The target is an HTH marR-type domain-containing protein from Actinomycetota, and the binder is a nanobody. Both chains are numbered straight through from their first residue, not by an antibody scheme.

Target sequence: MTEDELVAGWRDLLSRYHHTWCALDKALRDGHELGASEFEVLDHLAESPCDKPALRMQELGASVHLSQSALSRVVARMEAEGLVSRAMCATDRRGIYVELTEDGRKRHAEAIATHRSVLAAKLA
Starting nanobody: QVQLVESGGGLVQAEGSLRLSCLVSGDLLSSNAVGWYRQAPGKQREFVARINKLGEPFYADSVRGRFTISKDNSKKTLYLQMGSLQPEDTAVYYCRLKADEIYWGQGTQVTVSS

Structure prediction before any mutation:
Amino acid sequence: MTEDELVAGWRDLLSRYHHTWCALDKALRDGHELGASEFEVLDHLAESPCDKPALRMQELGASVHLSQSALSRVVARMEAEGLVSRAMCATDRRGIYVELTEDGRKRHAEAIATHRSVLAAKLA
Amino acid sequence: QVQLVESGGGLVQAEGSLRLSCLVSGDLLSSNAVGWYRQAPGKQREFVARINKLGEPFYADSVRGRFTISKDNSKKTLYLQMGSLQPEDTAVYYCRLKADEIYWGQGTQVTVSS
């Protein structure tokens, strides 16, 4: 693979990512009052295998590809909306867990079809 | 400044009906998601109904088929028509607007007697 082919491939990936992300963000905001990042948080929390859908902030940040400071701002907004809540982990001095509330679970269930439809239209 | 003023609450017998109103300041009603939440004594505030930015209504399972949300942009008013009321619908009902920030009204009391 030439350097030119590598760079062109990278730019194609960035373009597809950007257009898909913008489409997701618009559809989710218009239909479900969620940003694309907020939906990613809900989606990952809903996938949690625990008896309570919860993830540590460090794990969640890695999963949604946000810095801890950016994630903290997203989580704070979602908590103010009643979609998630934070809890301290008793066994981890710096371990803050984010858990899905009942309203958060319902909003995720409402929005998932919109999210998957946009993915299908943009990536399939 | 954003203001939301609920009205129409009161005491009603079971199986009765009530219509709540929420007056929304400015032109915010037409372009933002708006809805109703309620809080019963000793419970957390819970979702009741909303209209999204596309005008589509959503309802909590507990009220689907009994409550109807609507709005009149010319009167700057959001409505909740509540039918087949039961004692478990007793709560303070809050109007909510989602713009750049979330705004809440002060609430109106609905009491359903058995």
């Amino acid at each position: 693979m030439t350097e030119d082919e590598l760079v062109a491939g990278w730019r194609d990936l960035l373009s597809r990512y950007h257009h898909t992300w913008c489409a997701l963000d618009k559809a989710l905001r218009d239909g479900h009052e969620l940003g694309a990042s907020e939906f990613e948080v809900l989606d990952h929390l809903a996938e949690s295998p625990c008896d309570k859908p919860a993830l540590r902030m460090q794990e969640l940040g890695a999963s949604v590809h946000l810095s801890q400071s950016a994630l903290s701002r997203v989580v704070a907004r979602m908590e103010a909306e009643g979609l998630v809540s934070r809890a301290m982990c008793a066994t981890d001095r710096r371990g803050i867990y984010v858990e899905l509330t009942e309203d958060g679970r319902k909003r995720h269930a409402e929005a998932i079809a919109t999210h998957r439809s946009v993915l299908a239209a943009k990536l399939a | 400044q954003v203001q939301l003023v609920e009205s129409g609450g009161g005491l009603v017998q079971a199986e009765g009906s009530l219509r709540l109103s929420c007056l929304v300041s400015g032109d915010l009603l037409s372009s933002n998601a708006v809805g109703w939440y309620r809080q019963a004594p000793g419970k957390q505030r819970e979702f009741v109904a909303r209209i999204n930015k596309l005008g589509e209504p959503f309802y909590a399972d507990s009220v689907r088929g009994r409550f109807t949300i609507s709005k009149d942009n010319s009167k700057k008013t959001l409505y909740l028509q509540m039918g087949s009321l039961q004692p478990e619908d007793t709560a303070v009902y809050y109007c909510r607007l989602k713009a750049d920030e979330i705004y809440w009204g002060q609430g109106t009391q609905v009491t359903v007697s058995s």

Every structure and every verdict below is a structure prediction model's opinion of the interface; nothing here was measured in a lab.

## Round 1: R50K + R96K

As a result of R50K + R96K, affinity toward the target is predicted to be lost, and by a wide margin. In the starting design, binder R50, in the second binding loop (CDR2), formed salt bridges with target E33 and E110 and lay against target R107. Binder R96, in CDR3, only grazed target E81. With both lysines in place, the model had no placement it trusted. Lysine keeps the positive charge but not arginine's broad, flat charged group, which may matter beside two acids. The pair can't say which edit hurt more. The working design stayed as it was.

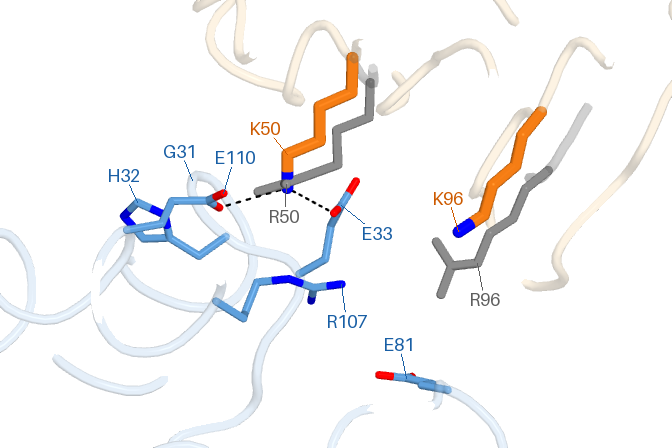
R50K + R96K near target residues E33, E81, R107 and E110, with the old side chains in gray, the new ones in orange and the target's residues in blue. Each close-up shows one of several predicted models, with close polar atoms joined by dashes; some don't hold up in repeat predictions, and the text doesn't count them.

## Round 2: E101D + I102S

The predicted effect of E101D + I102S on binding, judged against the running best, is an improvement. Both residues sit in CDR3. I102 had rested its greasy side chain on target E81, while E101 had no steady partner. Afterward, S102 hydrogen-bonded to E81 and D101 came just within reach of target R77. Elsewhere, binder R96 now formed a salt bridge with E81, and binder D61 formed one with target K106. A small polar side chain plausibly suits a charged glutamate better than an oily one does, though the edits share the credit. Both were carried forward.

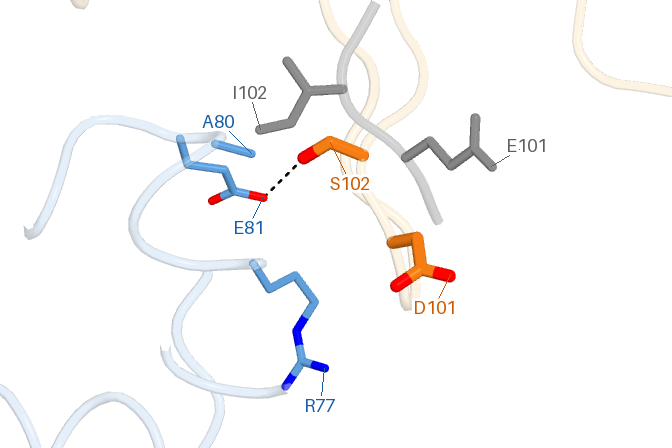
E101D + I102S near target residues R77, A80 and E81.

## Round 3: R96E + D101N

If I had to sum up R96E + D101N in a word, it'd be worse: the predicted drop was large. R96 had been paired with target E81, with target R107 close by as a like charge. D101 had a light contact with target R77. The variant gave no dependable pose, so there are no new contacts to read. A likely factor is that R96E sets one negative charge against another at E81, while D101N also gives up a charge near R77. Neither edit was kept.

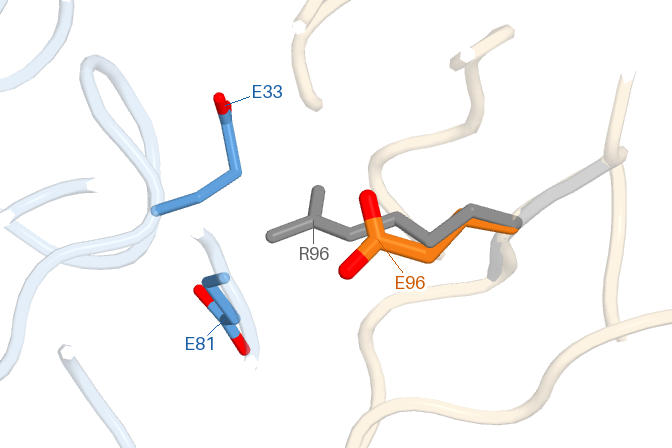
R96E laid onto the earlier design's pose, near target residues E33 and E81.

## Round 4: R50E + F58R

The R50E + F58R variant probably binds much less strongly, by the model's reckoning. Both positions are in CDR2. R50 was still bridging target E33 and E110, and F58 was resting its ring against that same E110. After the edits, the predicted pose could not be relied on. Turning R50 into an acid would be expected to repel the two glutamates it used to pair with, even with R107 nearby. What F58R did on its own can't be separated out here. The working design was unchanged.

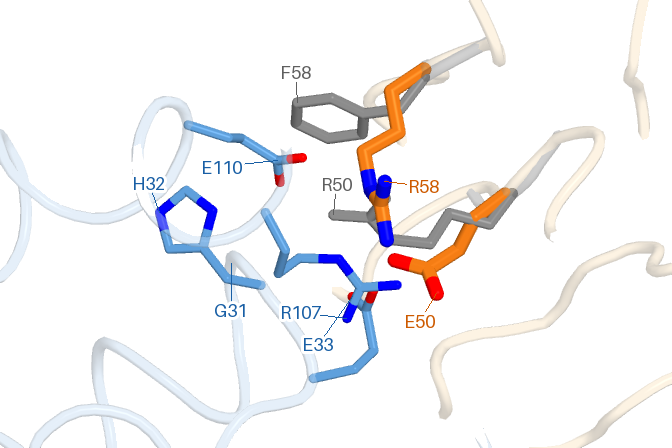
R50E + F58R laid onto the earlier design's pose, near target residues E33, R107 and E110.

## Round 5: F58P + R96G

As a result of F58P + R96G, affinity toward the target is predicted to be lost, again by a lot. F58 had covered target E110 from CDR2, and R96 had held its salt bridge to target E81 from CDR3. The model could not place the variant with any confidence. Glycine has no side chain to offer E81, and proline is much smaller than phenylalanine, so both contacts probably suffered. Which loss counted for more is unknown. Neither edit went forward.

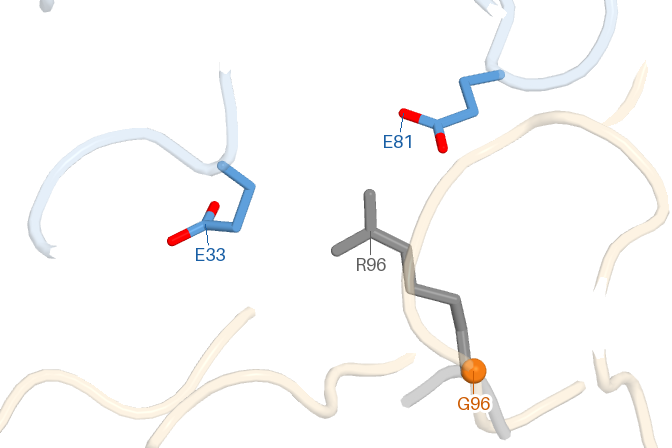
R96G laid onto the earlier design's pose, near target residues E33 and E81.

## Round 6: S31T

The predicted effect of S31T on binding, judged against the running best, is neutral. S31 is in CDR1, and it had no lasting contact with the target. T31 had none either. Adding one methyl group where nothing is touched would be expected to change little. The working design kept its serine.

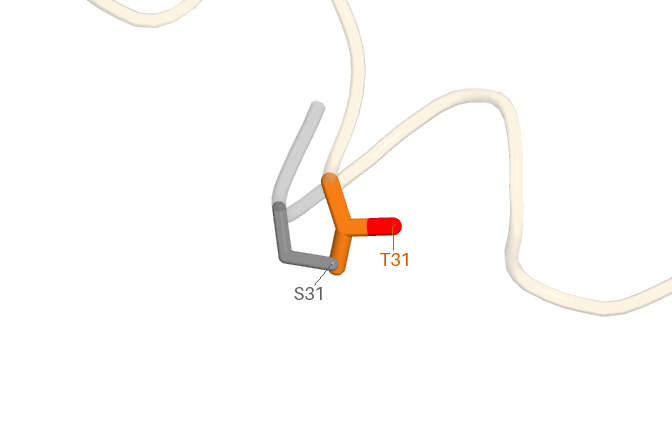
S31T, with no target residue close enough to be drawn.

## Round 7: S102A

If I had to sum up S102A in a word, it'd be worse, at least as predicted. This edit was made alone, so it is a clean test of the CDR3 serine. S102 had hydrogen-bonded to target E81; A102 had no steady contact with the target at all. Binder R96 also moved out of its close approach to target R107, but that was a meeting of like charges and hardly a loss. The simplest inference is that the serine's hydroxyl was useful beside E81. The serine stayed.

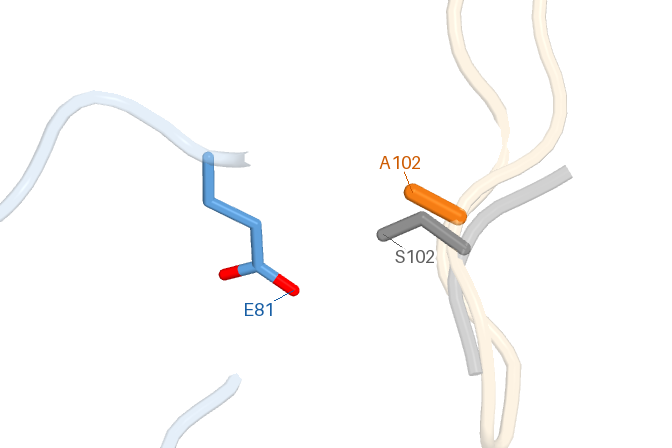
S102A near target residue E81.

## Round 8: K53R + F58L

The K53R + F58L variant probably binds less strongly, according to the prediction. K53, in CDR2, had a salt bridge to target D30, a backbone-to-backbone hydrogen bond with it, and close packing against it. R53 kept all three. At position 58, the leucine made only slight contact with target E110, where the phenylalanine had lain firmly against it. Other contacts shifted too: binder R50's side chain gained a hydrogen bond to the backbone of target G31 but drew away from R107, and binder D61 lost its salt bridge with K106. The smaller side chain at 58 is a reasonable suspect, but not a proven one. Neither edit was kept.

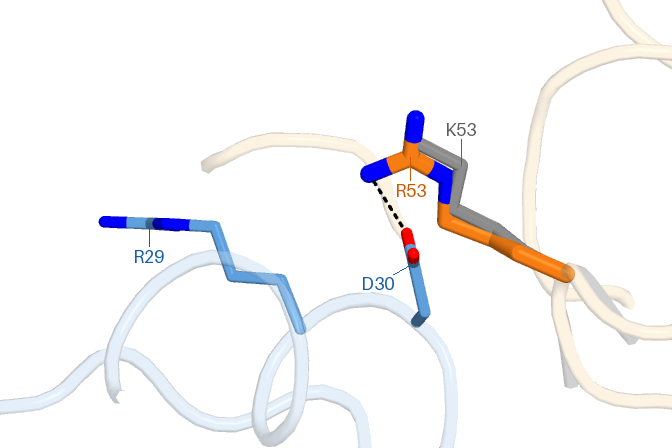
K53R near target residues R29 and D30.

## Round 9: K53Y + K98R

As a result of K53Y + K98R, affinity toward the target is predicted to be lost, with a large drop. K53 was the CDR2 lysine paired with target D30. K98, in CDR3, leaned on target E33 and formed a salt bridge with target E81. The model offered no believable pose for the variant. Tyrosine can't supply the positive charge that D30 had been paired with, whereas K98R preserves charge, so K53Y looks the likelier culprit. That remains a guess while the two are tied together. The working design stood.

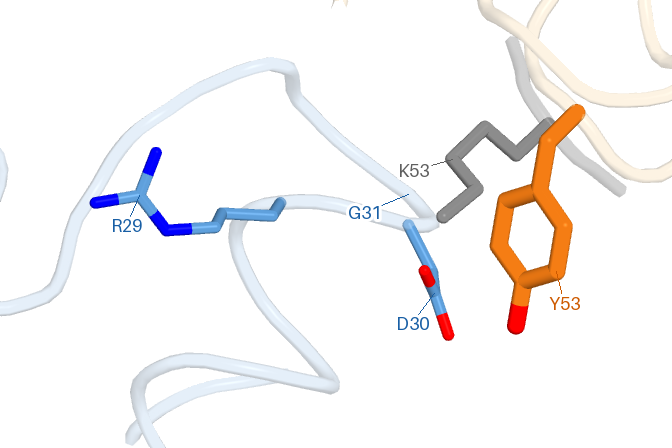
K53Y laid onto the earlier design's pose, near target residues R29, D30 and G31.

## Round 10: R50K + D100P

The predicted effect of R50K + D100P on binding, judged against the running best, is a severe reduction. R50 was still the residue joining target E33 and E110. D100, in CDR3, had only a faint contact with target R29. With both edits, confidence in the pose disappeared. Proline removes D100's negative charge and stiffens the chain, while R50K repeats a swap that had already appeared in a failing pair. Either could be responsible. Nothing was carried forward.

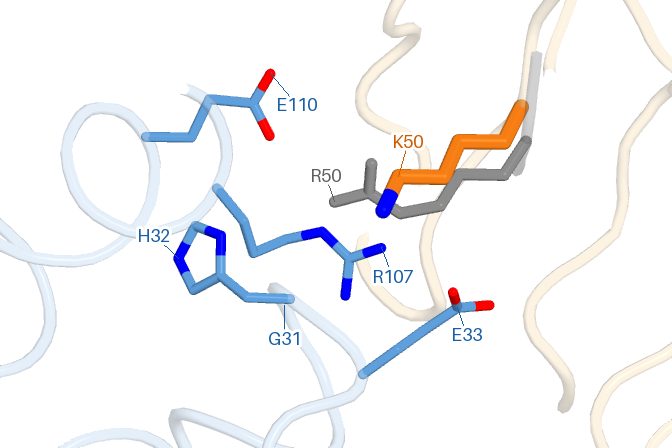
R50K near target residues E33, R107 and E110.

## Round 11: A33G

If I had to sum up A33G in a word, it'd be better, on the model's view. Binder A33, in CDR1, had sat against target E33, which happens to share its number. G33 made only a glancing contact there, yet new contacts appeared elsewhere. Binder Y37 now lay against target E81 and hydrogen-bonded to R107, and the side chain of binder Q44 hydrogen-bonded to the backbone of E79. Both are framework residues, outside the binding loops. Perhaps trimming the methyl group let the nanobody settle into a better position. The edit was made alone, so the gain is its own, and G33 joined the working design.

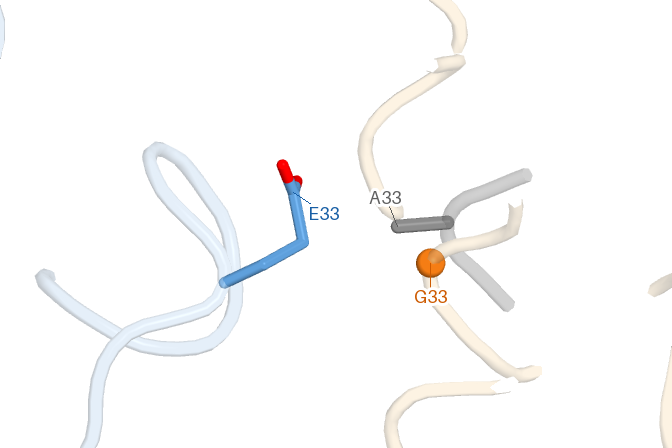
A33G near target residue E33.

## Round 12: R50H

The R50H variant probably binds far less strongly, the model suggests. This time position 50 was changed by itself. R50 had salt bridges to target E33 and E110 and lay against E33 and R107; with H50, no pose was reliable. Histidine is shorter than arginine and mostly uncharged at neutral pH, so it is poorly equipped to satisfy two glutamates. The arginine remained.

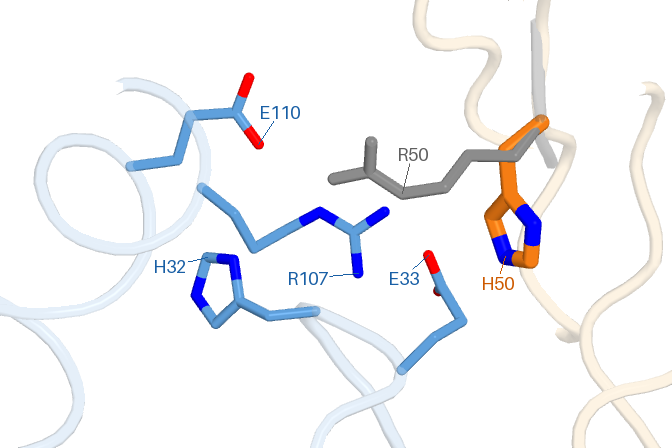
R50H laid onto the earlier design's pose, near target residues H32, E33, R107 and E110.

## Round 13: L54W + K98N

As a result of L54W + K98N, affinity toward the target is predicted to be lost, and heavily. In CDR2, W54 still rested on target D30, as L54 had. In CDR3, K98 had formed salt bridges with target E38 and E81. N98 gave those up for hydrogen bonds to target R29 and R77 and to the backbone of E33, while staying against E33. Binder R96 came near R77, a like charge, and binder D101 lost its packing against R77. Asparagine has no charge, so the new hydrogen bonds may not have made up for the lost salt bridges. The tryptophan's share is unclear. Both edits were dropped.

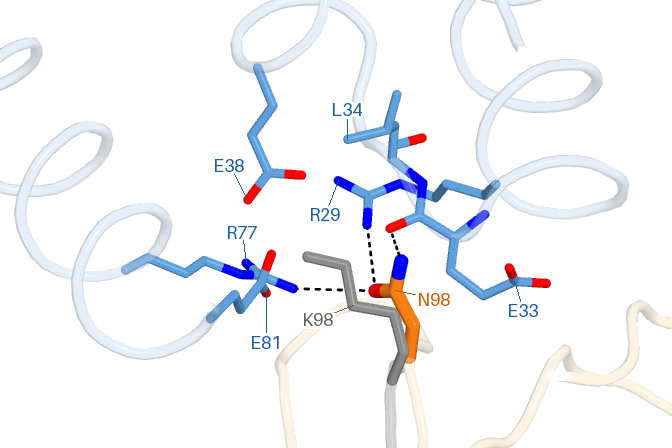
K98N near target residues R29, E33, E38, R77 and E81.

## Round 14: F58R + A99S

The predicted effect of F58R + A99S on binding, judged against the running best, is a reduction. R58 made only marginal contact with target E110, where F58 had lain snugly. S99, in CDR3, kept the hydrogen bond that A99's backbone had made to target R29. Binder E46 ended up near target D103, a like charge, and D101 lost its packing against R77. On paper an arginine could pair with E110, but no such salt bridge appeared, so the aromatic bulk may have been doing more there. The working design kept F58 and A99.

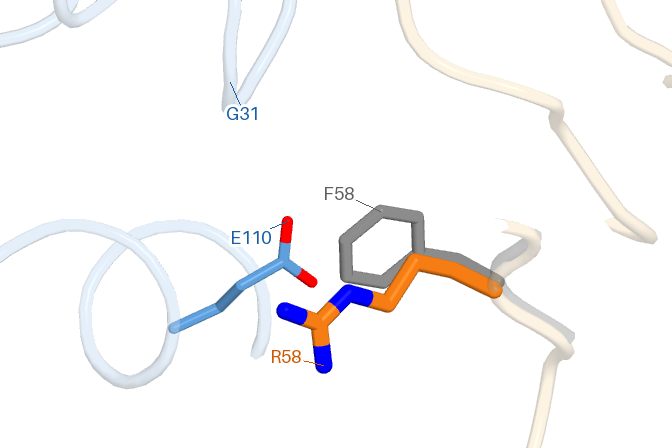
F58R near target residues G31 and E110.

## Round 15: N52H + K98Q

If I had to sum up N52H + K98Q in a word, it'd be worse, with a large predicted loss. N52, in CDR2, had packed against target G31, its side chain hydrogen-bonded to that residue's backbone. K98 had its salt bridges to E38 and E81. The model found no convincing pose for the variant. Glutamine is polar but uncharged, so it can't replace those salt bridges; histidine is bulkier than asparagine and may have fitted poorly. The blame can't be divided. Neither edit was adopted.

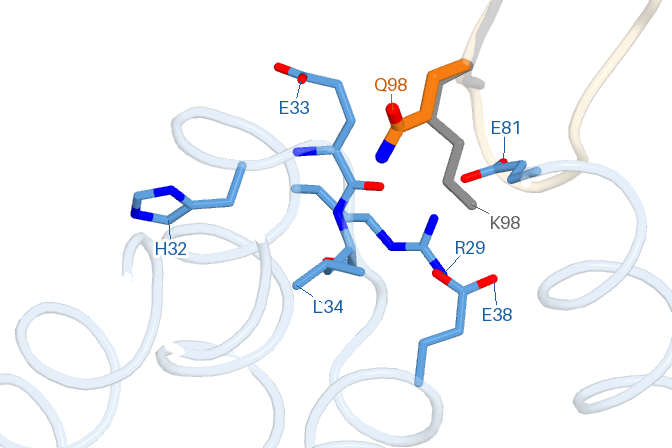
K98Q laid onto the earlier design's pose, near target residues E33, E38 and E81.

## Round 16: R50Y + S102D

The R50Y + S102D variant probably binds much less strongly, in the model's estimate. R50 had been serving target E33 and E110, and S102 had been hydrogen-bonded to target E81. No trustworthy pose came back. Tyrosine lacks the positive charge for the first job, and an aspartate at 102 would bring a negative charge toward E81. Both are plausible problems, and the pair doesn't rank them. The working design held.

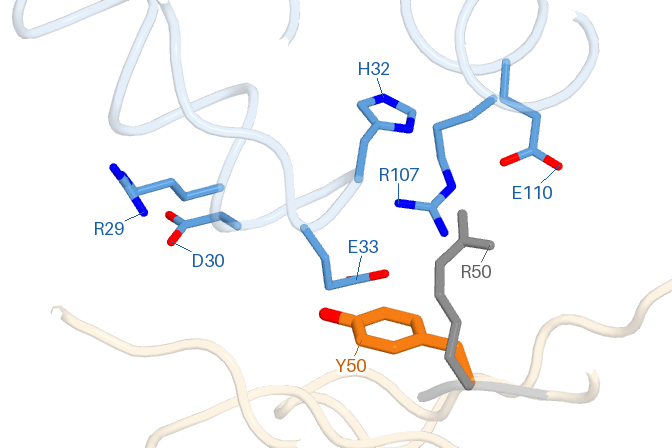
R50Y laid onto the earlier design's pose, near target residues D30, E33, R107 and E110.

## Round 17: R50S + K53N

As a result of R50S + K53N, affinity toward the target is predicted to be lost, by a large amount. Both CDR2 residues had carried positive charge to acids on the target: R50 to E33 and E110, K53 to D30. The variant had no pose worth trusting. Serine and asparagine are both neutral, so the likely explanation is that all of those salt bridges went at once. Neither edit was carried forward.

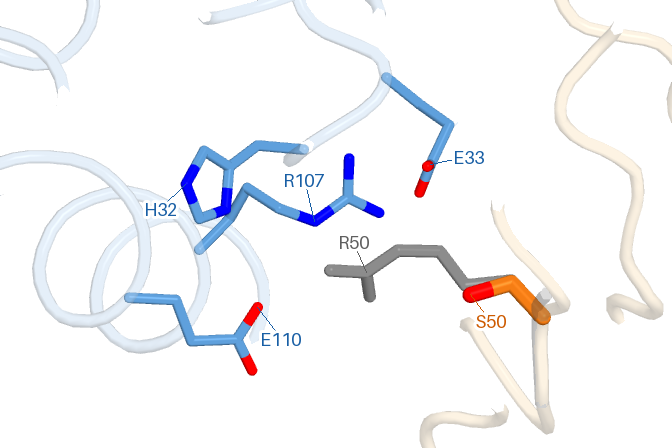
R50S laid onto the earlier design's pose, near target residues H32, E33, R107 and E110.

## Round 18: G33Y + L54I

The predicted effect of G33Y + L54I on binding, judged against the running best, is a steep reduction. G33, in CDR1, had brushed target E33, and L54, in CDR2, had rested on target D30. The resulting pose was too uncertain to interpret. Tyrosine puts a large ring where glycine had left space, so a clash is a fair guess; leucine to isoleucine is a much milder change. Still, they were tested together. G33 and L54 stayed.

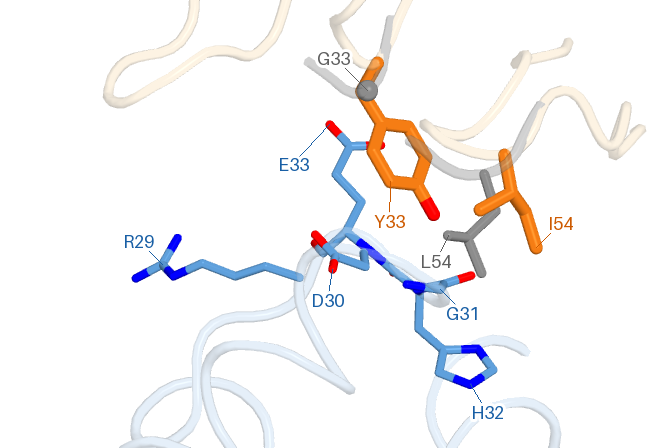
G33Y + L54I near target residues D30, G31, H32 and E33.

## Round 19: S31T + K98R

If I had to sum up S31T + K98R in a word, it'd be better, as far as the model can tell. T31 again had no steady contact with the target. R98 kept K98's salt bridges to target E38 and E81 and its place against E33, and its side chain added a hydrogen bond to E33's backbone. There were costs: R98 came near R29 and R77, both like charges, and D101 lost its packing against R77. Arginine's larger charged group may suit this acidic pocket. S31T was neutral when tried alone on an earlier design, which points toward K98R without proving it. Both edits were carried forward.

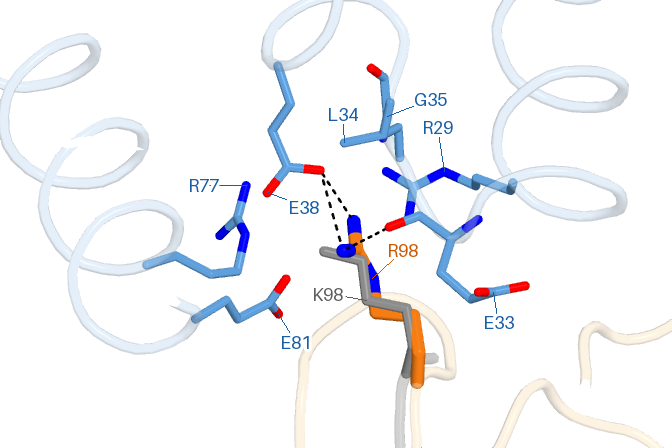
K98R near target residues R29, E33, E38, R77 and E81.

## What this target wants from a binder

The overall best is the design from the last round, carrying S31T, A33G, K98R, E101D and I102S. It is predicted to bind far better than the start.

Final nanobody: QVQLVESGGGLVQAEGSLRLSCLVSGDLLSTNGVGWYRQAPGKQREFVARINKLGEPFYADSVRGRFTISKDNSKKTLYLQMGSLQPEDTAVYYCRLRADDSYWGQGTQVTVSS

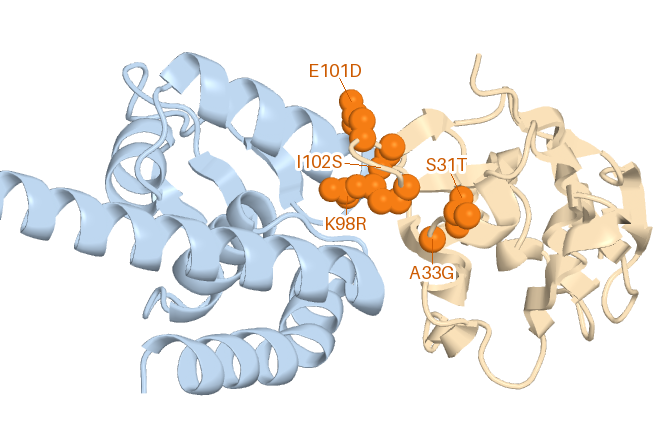
The whole final complex, with the target in pale blue, the binder in pale orange and the side chains that differ from the start as orange spheres.

The predictions favor positive charge set against the target's acids. Position 50 is the clearest case: arginine joins E33 and E110, and every replacement tried (lysine, glutamate, histidine, tyrosine, serine) came with a large loss, though only histidine was tested alone. Arginine at 96 also looks worth keeping for E81, with the caveat that its replacements were always paired with other edits. Position 98 wants a positive charge for E38 and E81, with arginine seemingly preferred over lysine; neutral asparagine and glutamine both appeared in failing pairs. Lysine at 53 suits D30. Arginine kept those contacts, but in a pair that did worse.

Other positions need a particular size or polarity. The predictions favor a small polar serine at 102, where alanine alone was worse, and glycine at 33, where alanine was weaker and tyrosine was part of a large loss. Phenylalanine at 58 seems best for covering E110, since leucine, proline and arginine all arrived in losing pairs. Asparagine at 52 and leucine at 54 are sensible to leave alone, on thinner evidence. Position 31 is free to vary between serine and threonine.

What to avoid, on these predictions, is acid facing E33, E81 or E110, neutral side chains where a salt bridge is needed, and bulk at position 33.